# Fitting an antibody Fv to a surface of mixed charges

This site posed an awkward chemical problem. Arginines sat among aspartates and glutamates on a set of strands and a turn, next to a tail rich in proline and arginine. A charge that suited one target residue could easily repel its neighbor, and there was little conventional hydrophobic surface to bury.

The target was a histone acetyltransferase Rv0428c-like SH3 domain-containing protein from Streptosporangiales, possibly just one domain of it: MSARFAARLVVSISGADVGQRISLRRRLPTGEYSDVVGVLESWSNKVLAVRRRDGELVEVPEEIMVAAKVVPPQPPPRRRPRRPEPEDG

The starting Fv was: VH: QVQLVQSGAEVKKPGASVKVSCKASGYTSTSLDIHWVRQAPGQGLEWMGRINLKSGKTKYAPRLQDRVTMTRDTSTSTVYMELSSLRSEDTAVYYCARSKSETLLAYWGQGTTVTVSS VL: DVVMTQSPLSLPVTLGQPASISCKSSQSLLDDEGYSALHWFQQRPGQSPRRLIYKASNRDSGVPDRFSGSGSGTDFTLKISRVEAEDVGVYYCMQVDEYPHTFGQGTRLEIK

Predicted starting complex, target first:
């Protein structure tokens, strides 16, 4: 999902986006970036709580958030994959 | 050190309710979600739901959602799972569990045996 | 609900030999980040479950390196390269891709 943060590192979300699916990029203590994708469950006391698809709640302090945006709703999981179409793509 | 300590064994009659506690101690930098999983005698594991200790927000397994209620007490770092309208098939060991490093169910309580019998 | 199917359900193994447990899901567990939302647990007799492997292939700390997980999407395998007496117990896979989270039926590993 990191490619969804175009060339800019911008926080494009606010408290009004609680309940929306977001993509959030954070800077880890190692200096590396880490992306968190999920539903923004809360934003209070300068901490965002993002619920990943796997049910894990990830708390992200505002100070390490370097980019964020609302993303389209997650599509439902497909049942066992069907045989792929013959083309690449 | 992360610990989850559960309340003691319970014996109940059909139609009653049971409330099991799970006290979290030791601190991690990860999620405060507490999950409940049960295991009937000689059977596998069934996820029942979860509650966030900080916010109180819950998610329940649909099969149990009409009978299960989870609550928490932030001052004691304790969550509670209450199962109502008990049936003999609710006889099980009930476990609480929590995350480590943003992945679920790394730390488990010791289990609470609930026996439902006439 | 996502159905998790383990095989075999009973696995007698000679001490020191390898063991392999299969877990198949009724739908892909691959998430948006390229990880499979699949964990493995061990339950020794009389004990609480213990997580061994998270996200299909990542060994938890303190888990011996003779345990490994592999697979992606719908088909997963837990391997023990050299079974020891302490490995006796029931092994479960668990999907965490959607609610309700579900477990496989369990594989009972015994020393023969």
């Amino acid at each position: 999902m990191s490619a969804r943060f175009a060339a800019r590192l911008v926080v494009s979300i606010s408290g009004a986006d609680v309940g929306q699916r977001i993509s959030l990029r954070r800077r880890l203590p190692t200096g590396e970036y880490s992306d968190v994708v999920g539903v923004l469950e809360s934003w209070s006391n300068k901490v965002l709580a993002v619920r990943r698809r796997d049910g894990e709640l990830v708390e992200v302090p505002e100070e390490i958030m370097v980019a964020a945006k609302v993303v389209p709703p997650q599509p439902p999981p497909r049942r066992r994959p069907r045989r792929p179409e013959p083309e690449d793509g | 050190q992360v610990q989850l300590v559960q309340s003691g064994a319970e014996v109940k009659k059909p139609g009653a309710s049971v409330k099991v506690s799970c006290k979290a101690s030791g601190y991690t930098s990860t999620s405060l979600d507490i999950h409940w999983v049960r295991q009937a005698p000689g059977q596998g594991l069934e996820w029942m739901g979860r509650i966030n200790l900080k916010s109180g927000k819950t998610k329940y397994a649909p099969r149990l959602q009409d009978r299960v209620t989870m609550t928490r007490d932030t001052s004691t770092s304790t969550v509670y799972m209450e199962l109502s309208s008990l049936r003999s098939e609710d006889t099980a060991v009930y476990y609480c569990a929590r995350s480590k490093s943003e992945t679920l169910l790394a730390y488990w309580g010791q289990g609470t045996t609930v026996t439902v019998s006439s | 609900d996502v159905v998790m199917t383990q095989s075999p359900l009973s696995l007698p193994v000679t001490l020191g030999q390898p063991a392999s447990i299969s877990c198949k899901s009724s739908q892909s567990l691959l998430d948006d980040e390229g990880y499979s939302a699949l964990h493995w647990f061990q339950q020794r007799p009389g004990q609480s479950p213990r997580r061994l492997i998270y996200k299909a292939s990542n060994r938890d700390s303190g888990v011996p390196d003779r345990f490994s997980g592999s697979g992606s999407g719908t088909d997963f395998t837990l391997k023990i390269s050299r079974v020891e007496a302490e490995d006796v117990g029931v092994y479960y896979c668990m999907q965490v891709d959607e609610y309700p989270h579900t477990f496989g039926q369990g594989t009972r590993l015994e020393i023969k």

Every structure was computed, and every change in binding came from how a prediction model rated the interface, with nothing measured. Numbering runs sequentially along each chain rather than by an antibody scheme, and binder residues are marked heavy or light.

At the start, heavy D33, R50, K54 and E102 formed salt bridges with target R51, E41, E59 and R26, respectively, while heavy L104 lay against target D54 and E56. Light D32 and D97 paired with target R21 and R53.

## 1. Heavy L32K / light D97W

The heavy L32K/light D97W mutant scored above the starting Fv and became the working design. In CDR-L3, light D97 had formed a salt bridge with target R53. Tryptophan gave up that charge pair but still lay against R53, hydrogen-bonded to it through the backbone and reached target P77. Light K24 also came against target R80, despite their like charges.

Arginine and proline both stack well on a broad aromatic ring, which may explain the gain. Heavy position 32 in CDR-H1 had no consistent contact before or after, but the two edits were not separated.

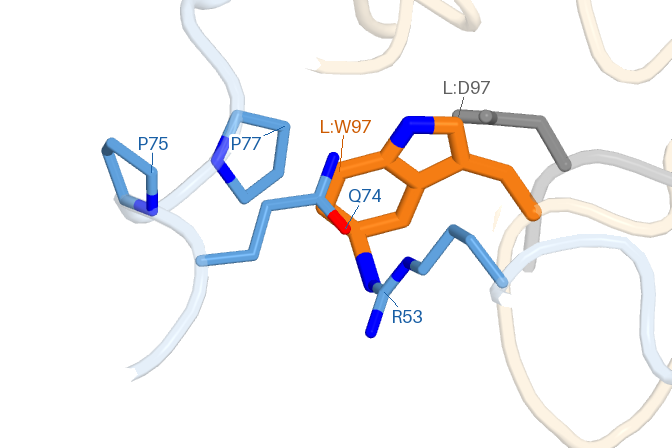
Light D97W with target R53, Q74, P75 and P77, showing the old side chain in gray, the new one in orange and the target residues in blue. Throughout, dashed lines are the polar contacts of just the one model drawn; the text counts only contacts that most of the models share.

## 2. Light S36N/Y99N

Light S36N/Y99N was expected to enhance affinity, and both edits were carried forward. Neither asparagine held a lasting contact, and the old light Y99 in CDR-L3 had only grazed target R51 and G55. Elsewhere, heavy R50 settled against target R51 and light D32 against target Q74, while heavy E102 lost a backbone hydrogen bond to target R52. These scattered changes did not clearly explain the improvement.

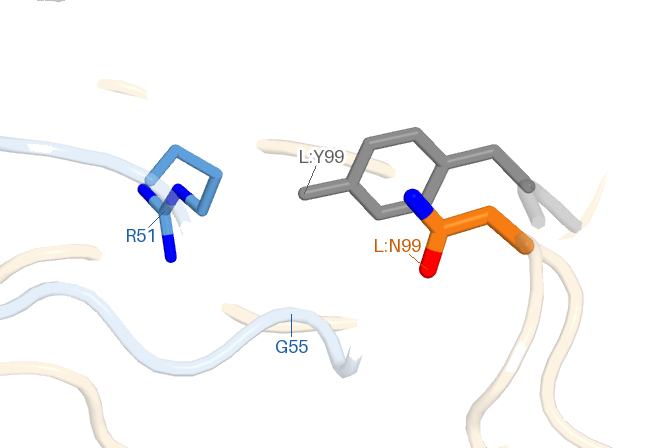
Light Y99N with target R51 and G55.

## 3. Light E33D/W97D

Light E33D/W97D scored below the working design and was dropped. In CDR-L1, light E33 had rested on target V37 and hydrogen-bonded to its backbone, whereas the shorter aspartate paired with target R52. Light D97 recovered its salt bridge to target R53 but gave up the tryptophan's packing across R53, Q74 and P77, and the Fv shifted. The new charge pairs apparently did not repay the lost contacts, although either edit could have been responsible.

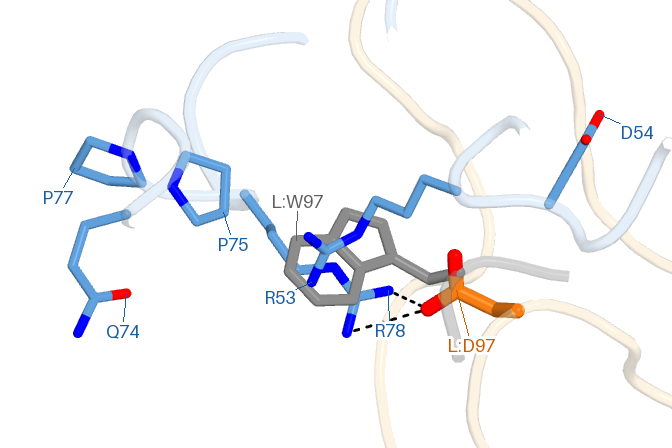
Light W97D with target R53, D54, Q74, P75, P77 and R78.

## 4. Heavy L104N / light W97Q

Heavy L104N/light W97Q was expected to reduce affinity sharply, so the working design stood. Heavy L104 in CDR-H3 had covered target G55 and E56, and light W97 had covered target R53, Q74 and P77. The mutant could not be placed reliably, leaving no new contacts to interpret. Swapping two largely nonpolar side chains for amides plausibly removed too much packing surface at once.

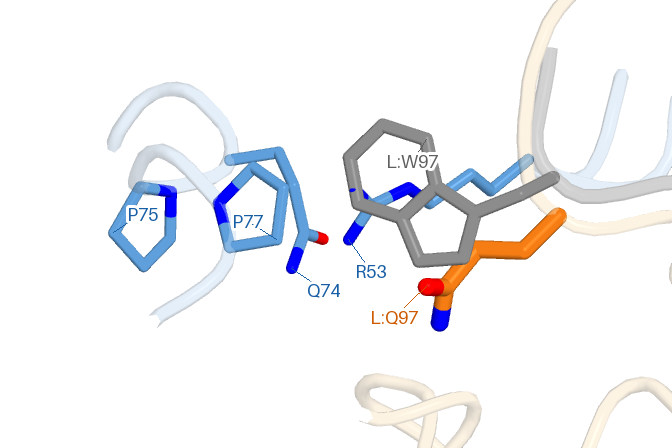
Light W97Q with target R53, Q74, P75 and P77.

## 5. Light D32G

On its own, light D32G scored below the working design and was not kept. This CDR-L1 aspartate had formed a salt bridge with target R21 and leaned on target Q74. Glycine kept neither contact, and light Q27 also lost its hold on target P77. The aspartate probably served both as a charge partner and as a brace for the loop, which glycine would make more flexible.

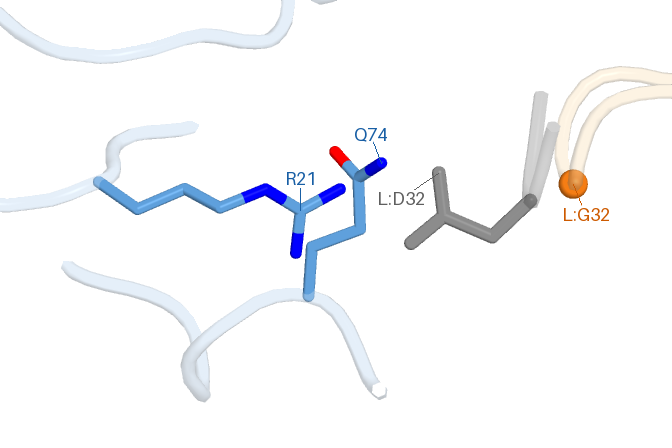
Light D32G with target R21 and Q74.

## 6. Heavy K32F / light Q27Y

Reduced affinity was expected for heavy K32F/light Q27Y, and it was set aside. Heavy F32 reached target E59, where the lysine had lacked a regular partner. In CDR-L1, light Y27 kept the glutamine's contact with target P77 and added R78 and R79. The wider contacts did not explain the decline, though replacing a positive charge with a phenyl ring beside a glutamate may have carried a cost.

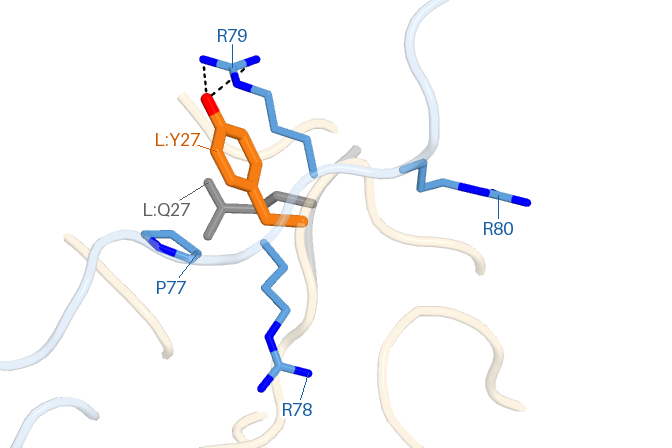
Light Q27Y with target P77, R78, R79 and R80.

## 7. Heavy E102Y / light V96H

The heavy E102Y/light V96H mutant scored far below the working design and was discarded. Heavy E102 in CDR-H3 had paired with target R26 and rested on V58, while light V96 in CDR-L3 had sat against target D54. No dependable arrangement of the complex emerged after the edits. Tyrosine could not replace the glutamate's charge, a likely cause, but a poorly fitting histidine could also have contributed.

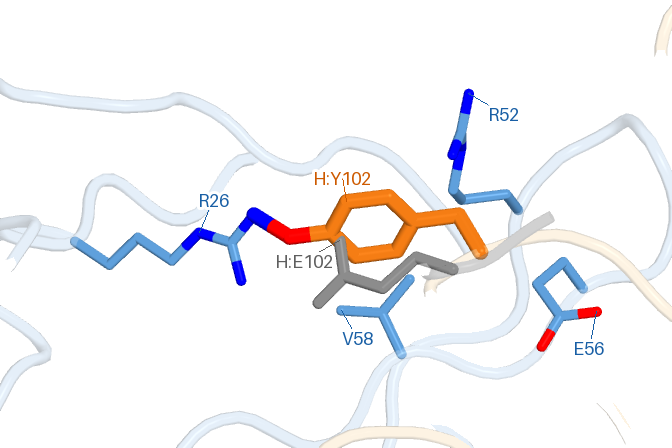
Heavy E102Y with target R26, R52, E56 and V58.

## 8. Light V96L

The single edit light V96L was expected to enhance affinity and joined the working design. Both valine and leucine lay against target D54, so the gain came without a new partner. Leucine reaches farther and branches one carbon farther from the backbone, which may have given a closer fit to the target's turn.

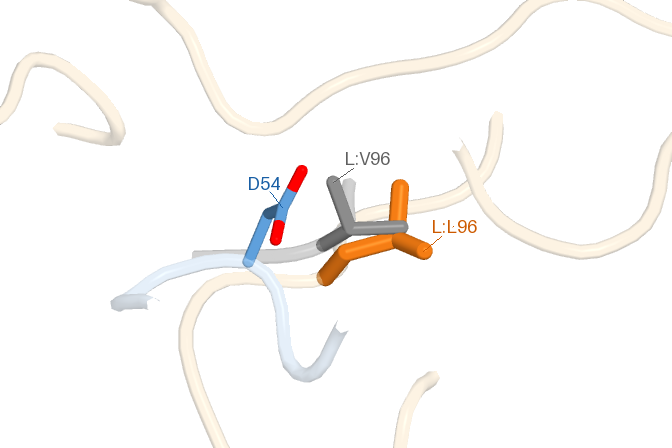
Light V96L with target D54.

## 9. Heavy L53P/T103Y/L104G

Heavy L53P/T103Y/L104G scored far below the working design, which stayed unchanged. Heavy L104 had spanned target D54, G55 and E56, whereas glycine offered only a backbone hydrogen bond to E56. Heavy T103 had skimmed target E56, and the tyrosine only skimmed R52 and E56. Heavy position 53 in CDR-H2 had no stable contact in either form.

The Fv moved, gaining contacts from heavy S31 to target E59 and from heavy R50 to target G55. It lost those from heavy S99 and E102 to target E56, and from light D31 to target R53. Removing the leucine was a plausible cause, though proline might also have distorted CDR-H2.

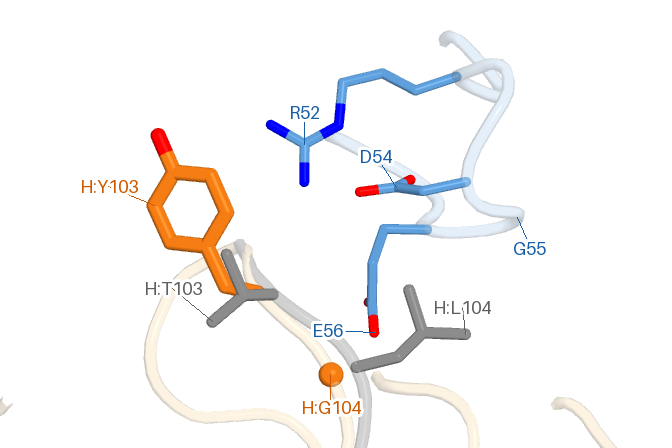
Heavy T103Y/L104G with target R52, D54, G55 and E56.

## 10. Heavy S31D/L104P / light L96V

A large reduction in affinity was expected from heavy S31D/L104P with light L96V, and none of the edits was retained. The two leucines had covered target D54 to E56, and heavy S31 in CDR-H1 had brushed target E56 and L57. The mutant's placement was too uncertain to assign contacts. Proline may have bent CDR-H3, aspartate may have repelled nearby target glutamates, and valine undid an earlier gain.

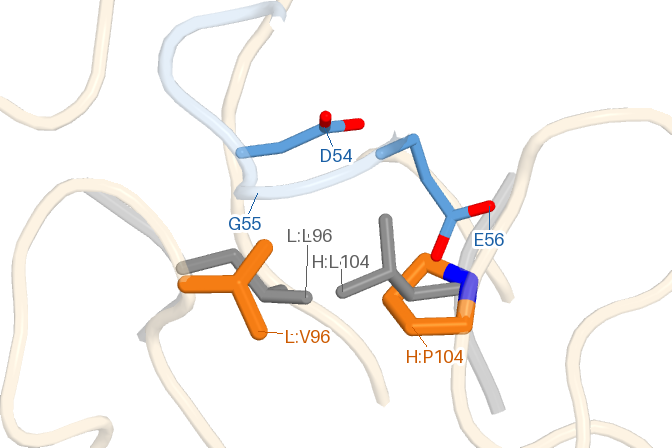
Heavy L104P and light L96V with target D54, G55 and E56.

## 11. Heavy S101D/T103Y / light N99Y

Heavy S101D/T103Y with light N99Y scored above the working design and replaced it. Where heavy T103 had only skimmed target E56, tyrosine now lay against target R52, and heavy E102 regained its backbone hydrogen bond to that arginine. Light K55 no longer sat close to the like charge of target R52, while heavy L104 let go of target D54 and G55.

Heavy position 101 had no persistent contact either way, and the restored light Y99 just grazed target R51 and G55. A better environment for target R52 seemed the likeliest explanation, though no edit was isolated. Heavy T103Y had also been part of mutant 9, so a poor combination had not ruled out its members.

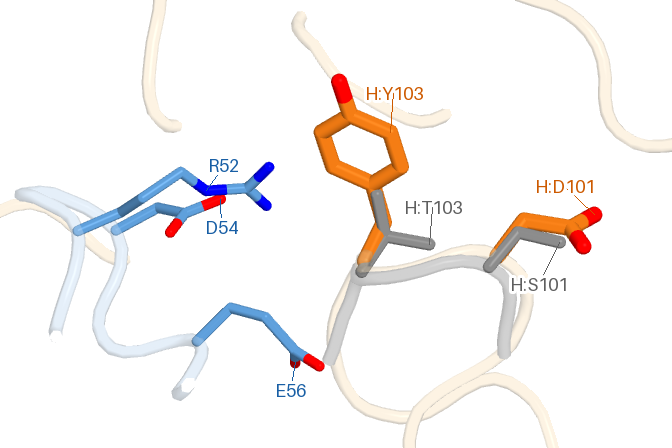
Heavy S101D/T103Y with target R52, D54 and E56.

## 12. Heavy Y103L / light D31E/L96V

Heavy Y103L with light D31E/L96V was expected to reduce affinity greatly and was dropped. Heavy L103 made only glancing contact with target R52, D54 and E56, and light K55 was again near target R52. Light E31 in CDR-L1 engaged target R53 more fully than the aspartate had, and light V96 still met target D54.

However, heavy E102 and L104 both came off target E56, and light T74 in the framework lost a backbone hydrogen bond to target R80. Losing the ring and shortening light L96 may together have loosened the fit.

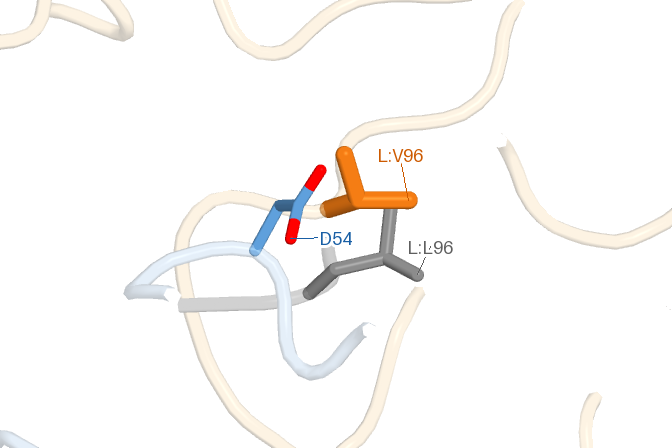
Light L96V with target D54.

## 13. Heavy E102L / light W97Y

Heavy E102L/light W97Y scored far below the working design and went no further. The glutamate had tied together target R26, R52, E56 and V58, and the tryptophan had linked target R53 to Q74 and P77. The prediction gave no trustworthy binding position. As in mutant 7, removing the charge at heavy 102 accompanied a large decline, but the smaller ring at light 97 may have shared the blame.

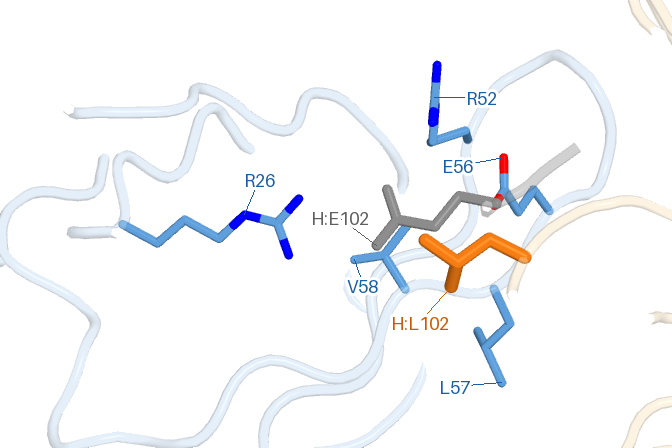
Heavy E102L with target R26, R52, E56, L57 and V58.

## 14. Heavy L104G

Heavy L104G alone was expected to reduce affinity, so the leucine stayed. It had pressed against target E56, which glycine scarcely reached, and heavy E102 lost its packing on E56 too. This isolated a contribution from the leucine, probably through both direct contact and support for the shape of CDR-H3.

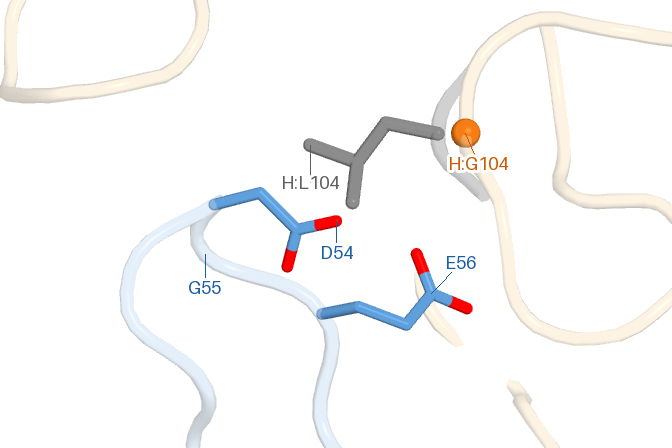
Heavy L104G with target D54, G55 and E56.

## 15. Heavy S31K/Y103F / light L96I

Heavy S31K/Y103F with light L96I scored far below the working design and was rejected. Heavy K31 still touched target E59 but lacked the serine's hydrogen bond. Heavy F103 remained on target R52, and light I96 on target D54. Elsewhere, heavy E102 came off target E56 and light K24 left target R80.

These modest changes did not account well for so large a decline. Isoleucine shares valine's branching next to the backbone and may have fitted less well than leucine, but the lost serine and tyrosine hydroxyls were also candidates.

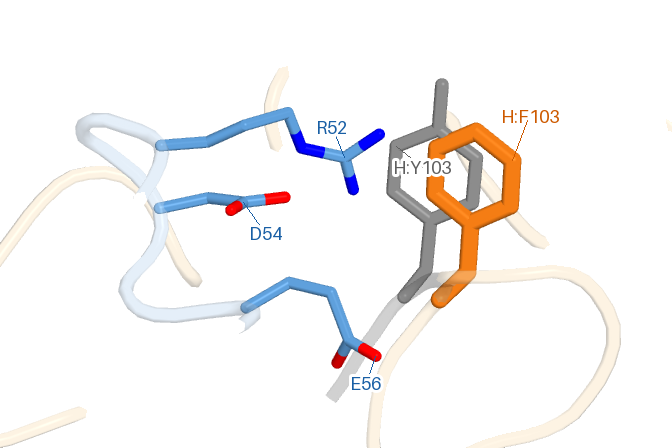
Heavy Y103F with target R52, D54 and E56.

## What the predictions favored

Mutant 11 was the best overall and scored far above the start, with moderate confidence in its modelled interface. It carried heavy L32K/S101D/T103Y and light S36N/V96L/D97W.

Its sequence was: VH: QVQLVQSGAEVKKPGASVKVSCKASGYTSTSKDIHWVRQAPGQGLEWMGRINLKSGKTKYAPRLQDRVTMTRDTSTSTVYMELSSLRSEDTAVYYCARSKDEYLLAYWGQGTTVTVSS VL: DVVMTQSPLSLPVTLGQPASISCKSSQSLLDDEGYNALHWFQQRPGQSPRRLIYKASNRDSGVPDRFSGSGSGTDFTLKISRVEAEDVGVYYCMQLWEYPHTFGQGTRLEIK

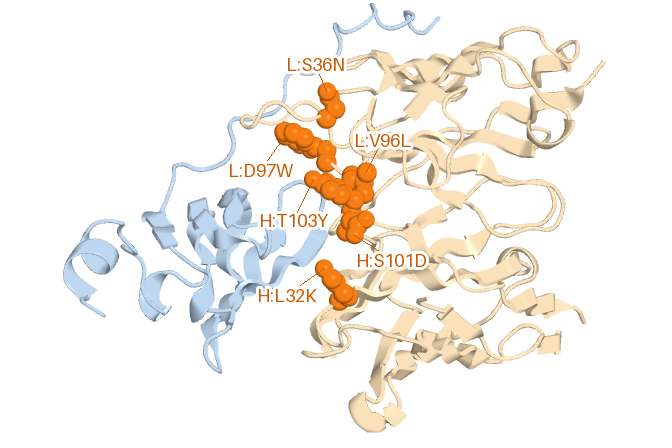
The final complex, with the target in pale blue, the binder in pale orange and side chains that differ from the start as orange spheres.

The predictions favored acidic side chains facing the arginines of the target's strands: light D32 for R21, heavy E102 for R26 and heavy D33 for R51. Of these, only light D32 was tested alone, and heavy D33 was never varied. In the final model, target E56 was met by heavy K32 and S99, and target E59 by heavy K54 and S31, giving each a positive charge and a hydroxyl. CDR-L1, with light T74 and D75 in the framework, held the target's tail.

Around the target's turn, the favored side chains supplied packing: tryptophan at light 97 for R53 and nearby P77, tyrosine at heavy 103 for R52, leucine at light 96 for D54 and leucine at heavy 104 for E56. Single edits supported both leucines, whereas the evidence for the rings came from combinations.

The predictions argued against removing the charge at light 32 or heavy 102, shrinking either aromatic side chain, using valine or isoleucine at light 96, or putting glycine, proline or asparagine at heavy 104. Extra salt bridges or rings did not by themselves improve predicted affinity, and the best design combined well-placed charges with close packing around the turn.